# A nanobody against a Peptococcaceae Se/S carrier-like protein

The target is a putative Se/S carrier protein-like domain-containing protein from Peptococcaceae, possibly just one domain of it. The site is a mostly helical surface that mixes hydrophobic, acidic and basic side chains. All structures and binding effects described here are inferred by computation, not observed in experiments.

Target sequence: MPEQYGYIVFPSTHEAIRTEKLLQKHGAVFTIVPTPRSITTSCGISVRFNPSEEKIFKQLLEDYEVQTDGIYLLPKNR

Starting nanobody (VHH): QVQLQESGGGLVQAGGSLRLSCAASGTIVSNNPMGWYRQAPGKERELVAGIYRKGFTVYADSVKGRFTISRDNAKNTVYLQMNSLKPEDTAVYYCAVDVVLSRRGADYDTYWGQGTQVTVSS

Co-folded model of the target and the binder:
């Protein structure tokens, strides 16, 4: 079975940059990547993360009231 | 306006335990993410443990299984129980709260306590 990456997508670059700083502060493991073309959004950069850590990312987004355009799971082998 | 007061630091031998307390003003403990940070001489301040609004906790890898963060909302206090202390745990420990600003996405101000020294002798 192909493994997946998680992607957090944002309504703006401003939201993405603030979220990057928040995640770094909390020692989260992630990568900033171009948003996959299969995802429709107004911001071309996204946070990519390991889905096994999804609970940590969701908790941080909730507690800090981060605005996103969603969280998506896509296969790694693409 | 936001006041945090740490206590419970001190000198302890390796293998010992300490419990740090952080008393906060108002309802800050129950309404905002809080954490314990530490800074050793010549090093950057690092997150040791965090606790979120719903009680979810996170820990630095170096302290997992040894340290426990908790809070008592009735006392408006956050605790750090530190067991099996090692000399490398020697640092000034700071309590902090992230007060989330309006809904502008990940926008917050961090307020710090004055710090409490923890020294672990070998």
């Amino acid at each position: 079975m192909p493994e997946q990456y998680g992607y957090i997508v944002f309504p703006s670059t401003h939201e993405a940059i603030r979220t990057e700083k928040l995640l770094q502060k909390h020692g989260a493991v992630f990568t900033i990547v171009p948003t996959p073309r299969s995802i429709t959004t107004s911001c071309g950069i996204s946070v990519r993360f390991n889905p096994s850590e999804e609970k940590i990312f969701k908790q941080l987004l909730e507690d800090y009231e981060v605005q996103t355009d969603g969280i998506y799971l896509l296969p790694k082998n693409r | 306006q936001v006041q945090l007061q740490e206590s419970g630091g001190g000198l302890v031998q390796a293998g010992g335990s300490l419990r740090l307390s952080c008393a906060a003003s108002g309802t800050i403990v129950s309404n905002n993410p809080m954490g314990w940070y530490r800074q050793a001489p010549g090093k950057e301040r690092e997150l040791v443990a965090g606790i979120y609004r719903k009680g979810f906790t996170v820990y630095a890898d170096s302290v997992k299984g040894r340290f426990t963060i908790s809070r008592d909302n009735a006392k408006n206090t956050v605790y750090l129980q530190m067991n099996s202390l090692k000399p490398e745990d020697t640092a000034v420990y700071y309590c902090a709260v992230d007060v989330v600003l309006s809904r502008r996405g990940a926008d917050y101000d961090t307020y710090w306590g004055q710090g409490t020294q923890v020294t672990v002798s070998s």

Numbering runs sequentially along each chain, without an antibody scheme. At the start, the binder's CDR2 loop lies along the target from K55 to E65, and its CDR1 residue P33 rests on target D63 and Y64. CDR3 reaches target R18, L22, K25, Y64 and E65. Each step makes substitutions in the template, the best design so far, and is compared with it.

## The surface around target K25 and Y64

Step 1, P33→G + T110→I, ranks worse than the starting template. Binder P33 sits against target D63 and Y64, while T110 hydrogen-bonds to target K25. The variant cannot be placed reliably, so any explanation is an inference: glycine gives up proline's rigid ring, and isoleucine has no hydroxyl for the bond.

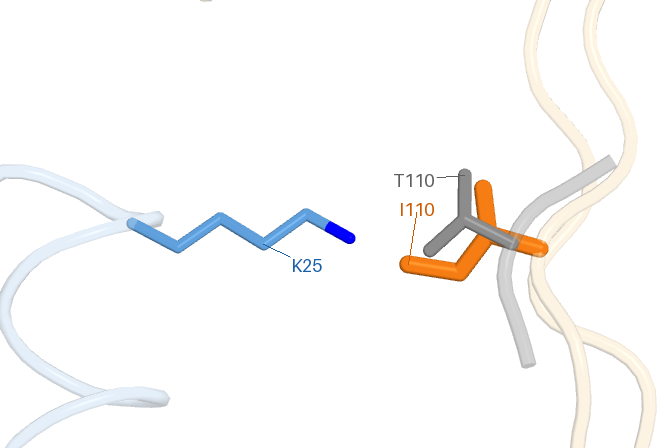
T110→I beside target K25, overlaid on the template's pose, with the old side chain gray, the new one orange and the target blue. These views use one predicted model apiece and draw its polar contacts as dashes; only those that persist from model to model count as bonds in the text.

Step 2, Y52→L + A106→G, ranks better and becomes the template. In CDR2, leucine keeps tyrosine's packing against target Q59, L60 and D63 but no longer reaches H26. In CDR3, alanine's packing on target R18 gives way to glancing contacts with R18, Y64, E65 and V66, and the backbone of binder R104 gains a hydrogen bond to R18. Glycine may let the loop settle differently, though either substitution could be responsible.

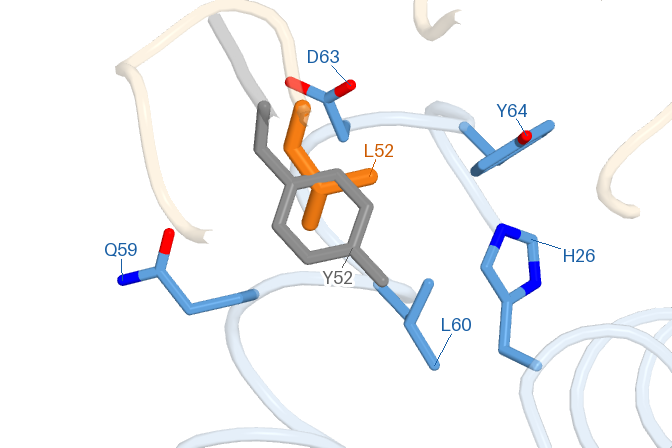
Y52→L among target H26, Q59, L60, D63 and Y64.

With D98→W + G105→N in step 3, predicted affinity falls sharply. Binder D98, in CDR3, forms a salt bridge with target K25 and both touches and hydrogen-bonds to Y64, whereas binder G105 only grazes the surface. No dependable pose emerges. A bulky, neutral tryptophan probably cannot stand in for a small carboxylate serving two partners.

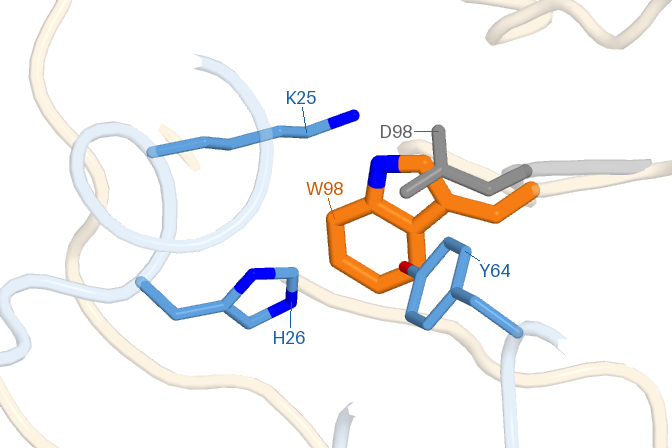
D98→W overlaid on the template's pose, near target K25, H26 and Y64.

The predicted effect of step 4, R53→L + D98→I, is negative. The binder loses the bonds of D98, along with R53's salt bridges to target D63 and E65. It docks differently, with L53 on target G27 and I98 against target V29, N50 and E53. The two charges may help set its orientation.

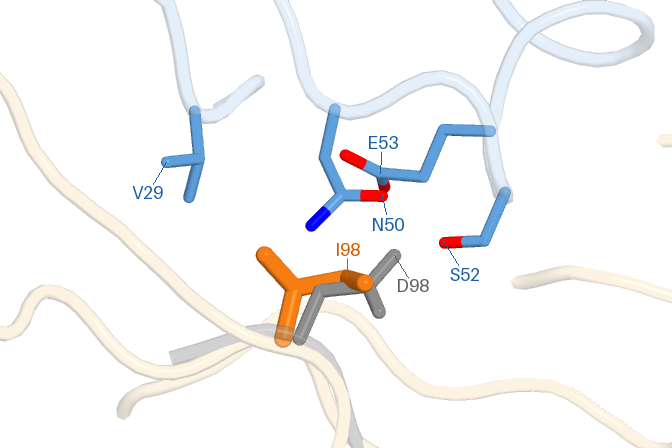
D98→I near target V29, N50, S52 and E53, with the template overlaid on the variant's pose.

Step 5, D98→S + Y108→R, is expected to hurt badly. The ring of binder Y108, in CDR3, lies on target L22 and Y64. The variant's placement is uncertain, but it trades that ring for a positive charge while removing the acid paired with target K25, plausibly a poor combination beside a lysine.

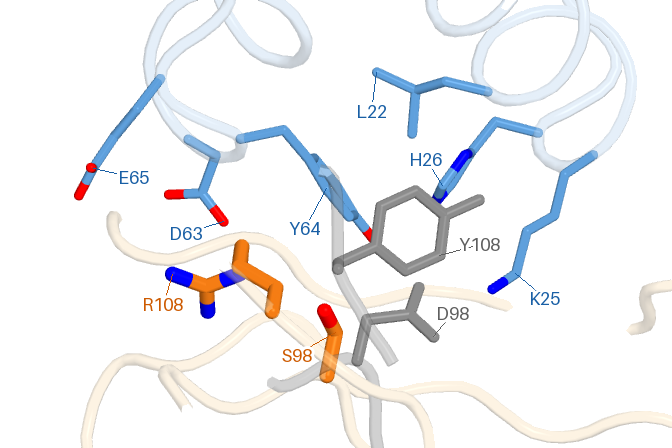
D98→S + Y108→R overlaid on the template's pose, around target L22, K25 and Y64.

## The flanks at target E62 and R18

Step 6, P33→R + K54→H + R104→H, ranks far worse. In the template, these residues respectively touch target Y64, form a salt bridge with E62 and bond through the backbone to R18. The variant has no convincing pose. Arginine may crowd the space proline occupies, and a mostly neutral histidine is a poor partner for glutamate.

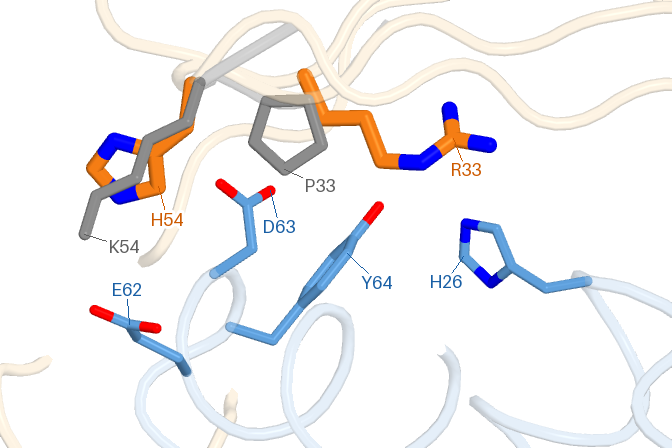
P33→R + K54→H with target H26, E62, D63 and Y64.

In step 7, P33→N + G105→Y has a strongly negative predicted effect. The binder adopts another pose, where N33 hydrogen-bonds to target E53 in place of proline's contact with Y64, and the Y105 backbone bonds to target R48. New hydrogen bonds need not make up for leaving the original arrangement.

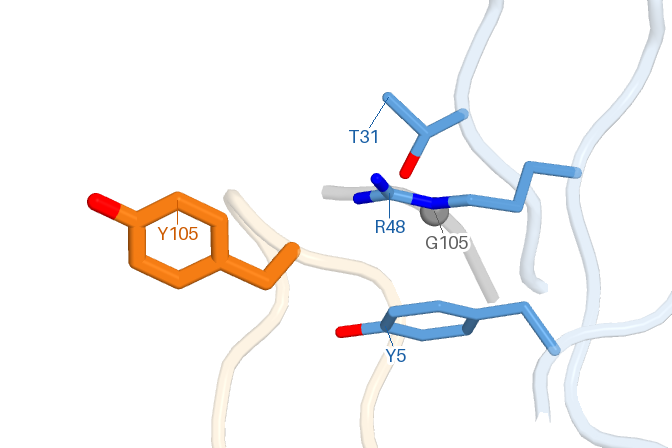
G105→Y near target Y5, T31 and R48, with the template overlaid on the variant's pose.

## The packing surfaces at target L22 and I56

Step 8 brings G105→N + Y108→K, and predicted affinity falls steeply. No trustworthy pose is found. Binder D98 is retained this time, so the likely costs are the lost ring on target L22 and Y64, a new positive charge near target K25, or a less flexible loop without glycine.

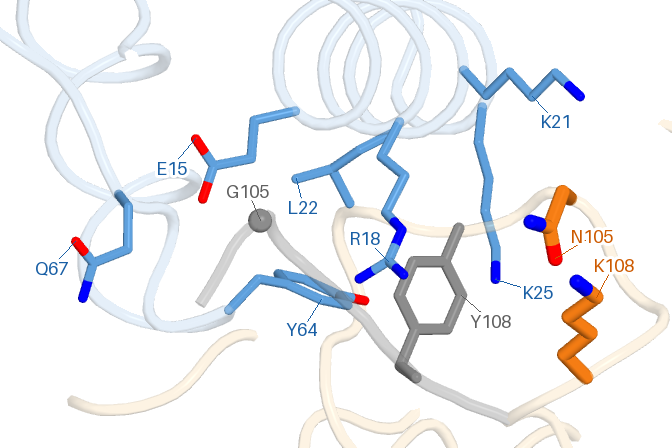
G105→N + Y108→K overlaid on the template's pose, near target R18, L22, K25 and Y64.

F56→P + Y108→L + T110→N, step 9, ranks far worse. It removes binder F56's ring from target K55, I56 and Q59 and alters two CDR3 contacts, leaving the docking unresolved. Leucine may be hydrophobic yet the wrong shape to replace Y108, although proline could equally be distorting CDR2.

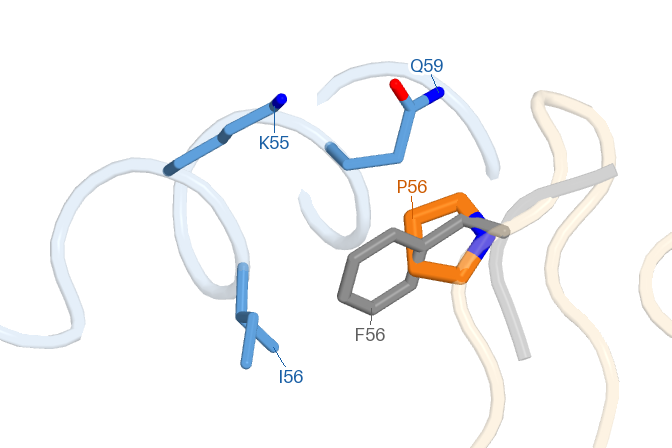
F56→P beside target K55, I56 and Q59.

Step 10, G105→D + Y108→P, is expected to hurt greatly. There is no reliable structure to inspect, but proline is unlikely to cover target L22 and Y64 as tyrosine does. Both substitutions also restrict the shapes the CDR3 backbone can take.

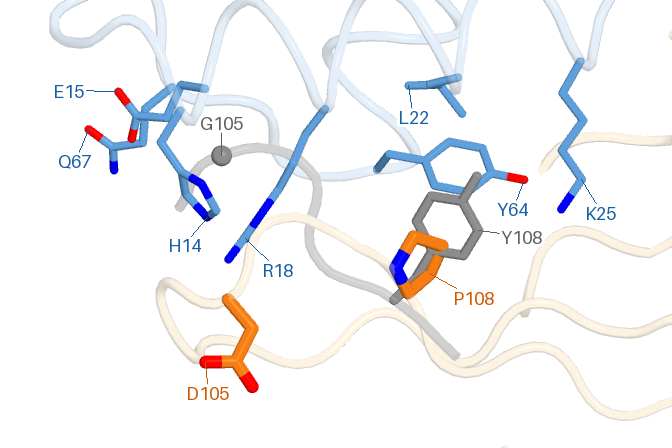
G105→D + Y108→P overlaid on the template's pose, near target E15, R18, L22 and Y64.

## The stretch from target E62 to E65

For step 11, L52→Y + R53→L + D98→I, the predicted effect is strongly negative. Restoring tyrosine does not rescue the pair from step 4, and the binder now has no clear position. Losing the salt bridges to target K25, D63 and E65 is a plausible cause.

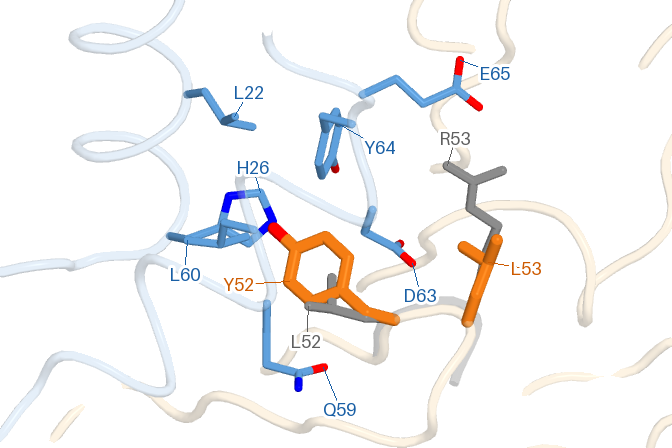
L52→Y + R53→L overlaid on the template's pose, near target H26, L60, D63 and E65.

Step 12, K54→Y + V100→R + G106→F, ranks much worse. It removes the charge facing target E62, replaces a compact valine resting on target Y64 and E65, and adds a ring where glycine skims the surface. Crowding under CDR3 seems possible, but the pose is too uncertain to confirm it.

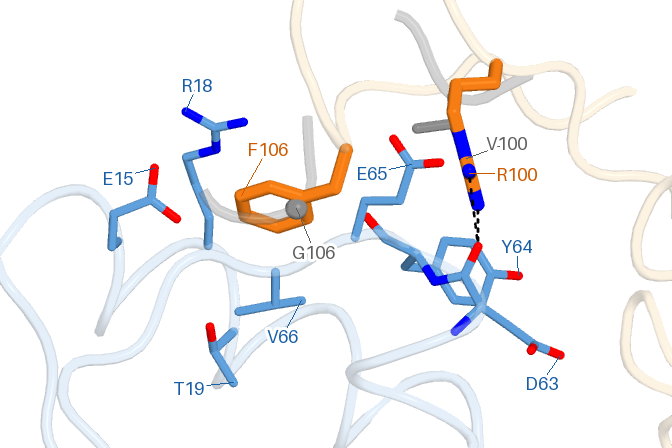
V100→R + G106→F with target R18, Y64, E65 and V66.

## The contacts at target R18 and D63

Step 13, V58→T + R104→K, leaves predicted affinity about the same, and the template stays. In CDR2, threonine touches target I56 just as the similarly shaped valine does. Binder K104 only brushes target R18, without the backbone bond, and T110 loses its bond to target K25. Neither bond therefore appears essential.

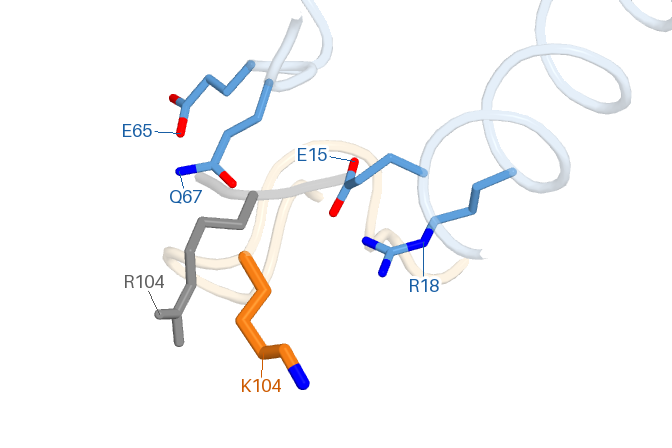
R104→K near target E15, R18, E65 and Q67.

With R53→L + G105→T in step 14, predicted affinity falls. The pose shifts: L53 grazes target H26 and G27 instead of holding D63, and the T105 backbone bonds to target R48. Binder F56, V100 and R104 lose their respective contacts with target K55, E65 and R18. As in step 4, replacing R53 accompanies a displaced binder, though it never changes alone.

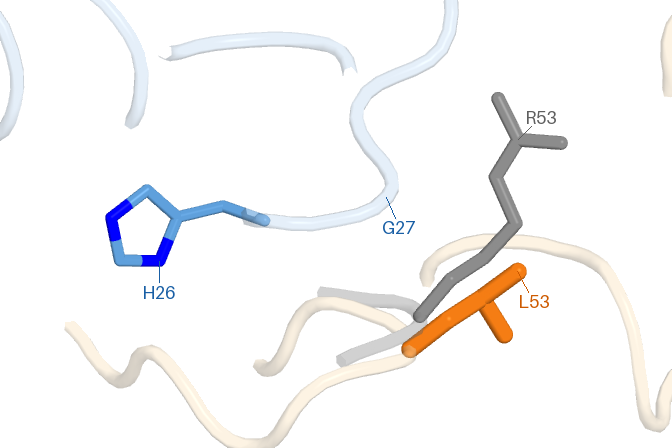
R53→L near target H26 and G27, with the template overlaid on the variant's pose.

Step 15, L52→Y + R104→Y, ranks far worse. Binder Y52 regains target H26 while keeping Q59, L60 and D63, and Y104 lacks the backbone bond to target R18. These contacts do not explain so large a drop, since that bond also disappears in step 13.

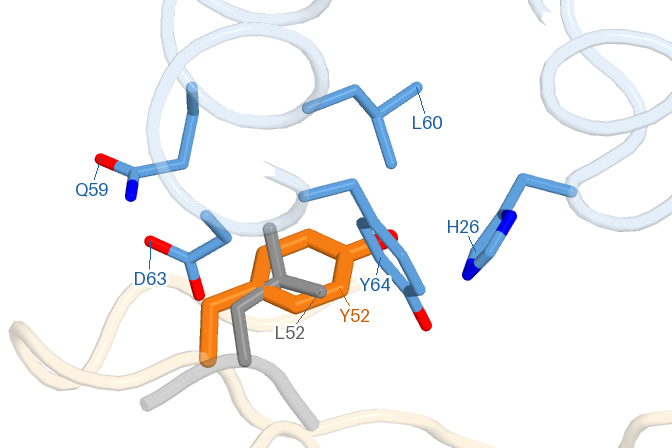
L52→Y among target H26, Q59, L60, D63 and Y64.

## CDR2 along target I56 to E62

The predicted effect of step 16, F56→A + V58→L, is positive, and both substitutions enter the template. Alanine gives up the ring's contact with target K55 but stays against Q59 and adds a backbone hydrogen bond to it. Binder L58 keeps the contact with target I56, and Y108 gains packing on target K25. Binder R53's bond to the target D63 backbone and R104's bond to target R18 are lost. A small side chain at 56 may let the backbone approach the helix while the larger leucine covers nearby surface.

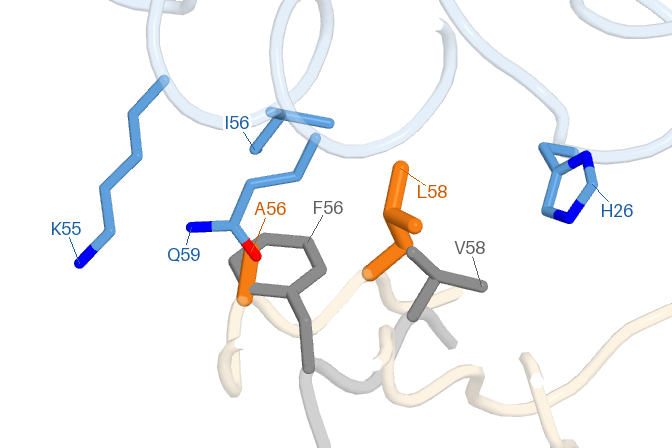
F56→A + V58→L with target H26, K55, I56 and Q59.

In step 17, K54→R + L101→D + D107→E, predicted affinity rises, and all three are carried forward. Binder R54 keeps the salt bridge to target E62 and adds packing on Q59, perhaps through its longer reach. In CDR3, D101 has no steady target contact, like the leucine before it, and E107 only skims target H14 and R18. The binder's G106 backbone gains a bond to target R18 and loses one to the Y64 backbone. The individual contributions cannot be separated.

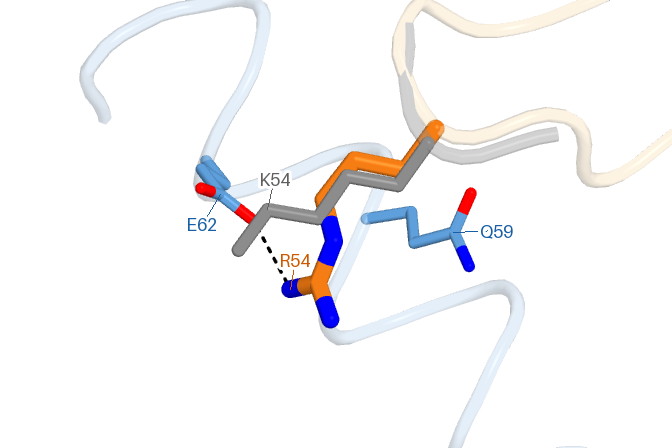
K54→R beside target Q59 and E62.

Step 18, R54→L + A56→K, is expected to hurt severely. The pose shifts, putting L54 on target H26 and G27, and K56 against target H26, L60 and Y64, with a hydrogen bond to Y64. Binder Y108 comes off target L22. Losing the E62 salt bridge while lengthening the side chain at 56 probably dislodges CDR2.

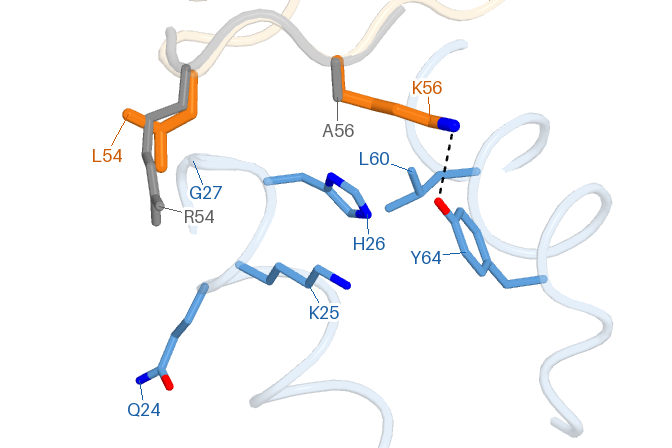
R54→L + A56→K near target H26, G27, L60 and Y64, with the template overlaid on the variant's pose.

## The whole interface

The best design is the one from step 17, carrying Y52→L + K54→R + F56→A + V58→L + L101→D + A106→G + D107→E. It ranks far better than the start, and its interface is predicted with moderate confidence.

Final sequence: QVQLQESGGGLVQAGGSLRLSCAASGTIVSNNPMGWYRQAPGKERELVAGILRRGATLYADSVKGRFTISRDNAKNTVYLQMNSLKPEDTAVYYCAVDVVDSRRGGEYDTYWGQGTQVTVSS

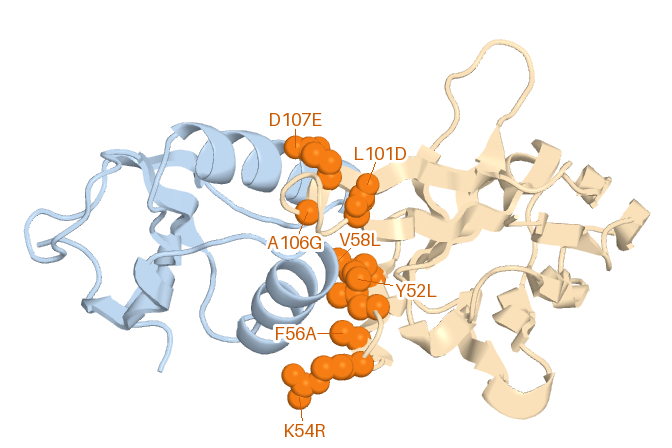
The final complex, with the target pale blue, the binder pale orange and side chains that differ from the start as orange spheres.

Because every step combines substitutions, the preferences at single positions are inferences. At the center, the predictions favor surrounding target Y64 with binder P33, a compact V100, an acidic D98 that pairs with target K25, and an aromatic Y108 that also covers target L22 and K25.

In CDR2, they favor leucines at 52 and 58, a small residue at 56 beside target Q59, arginine at 53 against target D63, and a positive charge at 54 for target E62. In CDR3, they favor glycines at 105 and 106, whose backbones both bond to target R18 in the final model.

The predictions argue against replacing binder P33, D98 or Y108, removing the charge at 53 or 54, and adding bulk at 100, 105 or 106. Every variant that moves into another pose ranks worse, even when it makes new contacts there.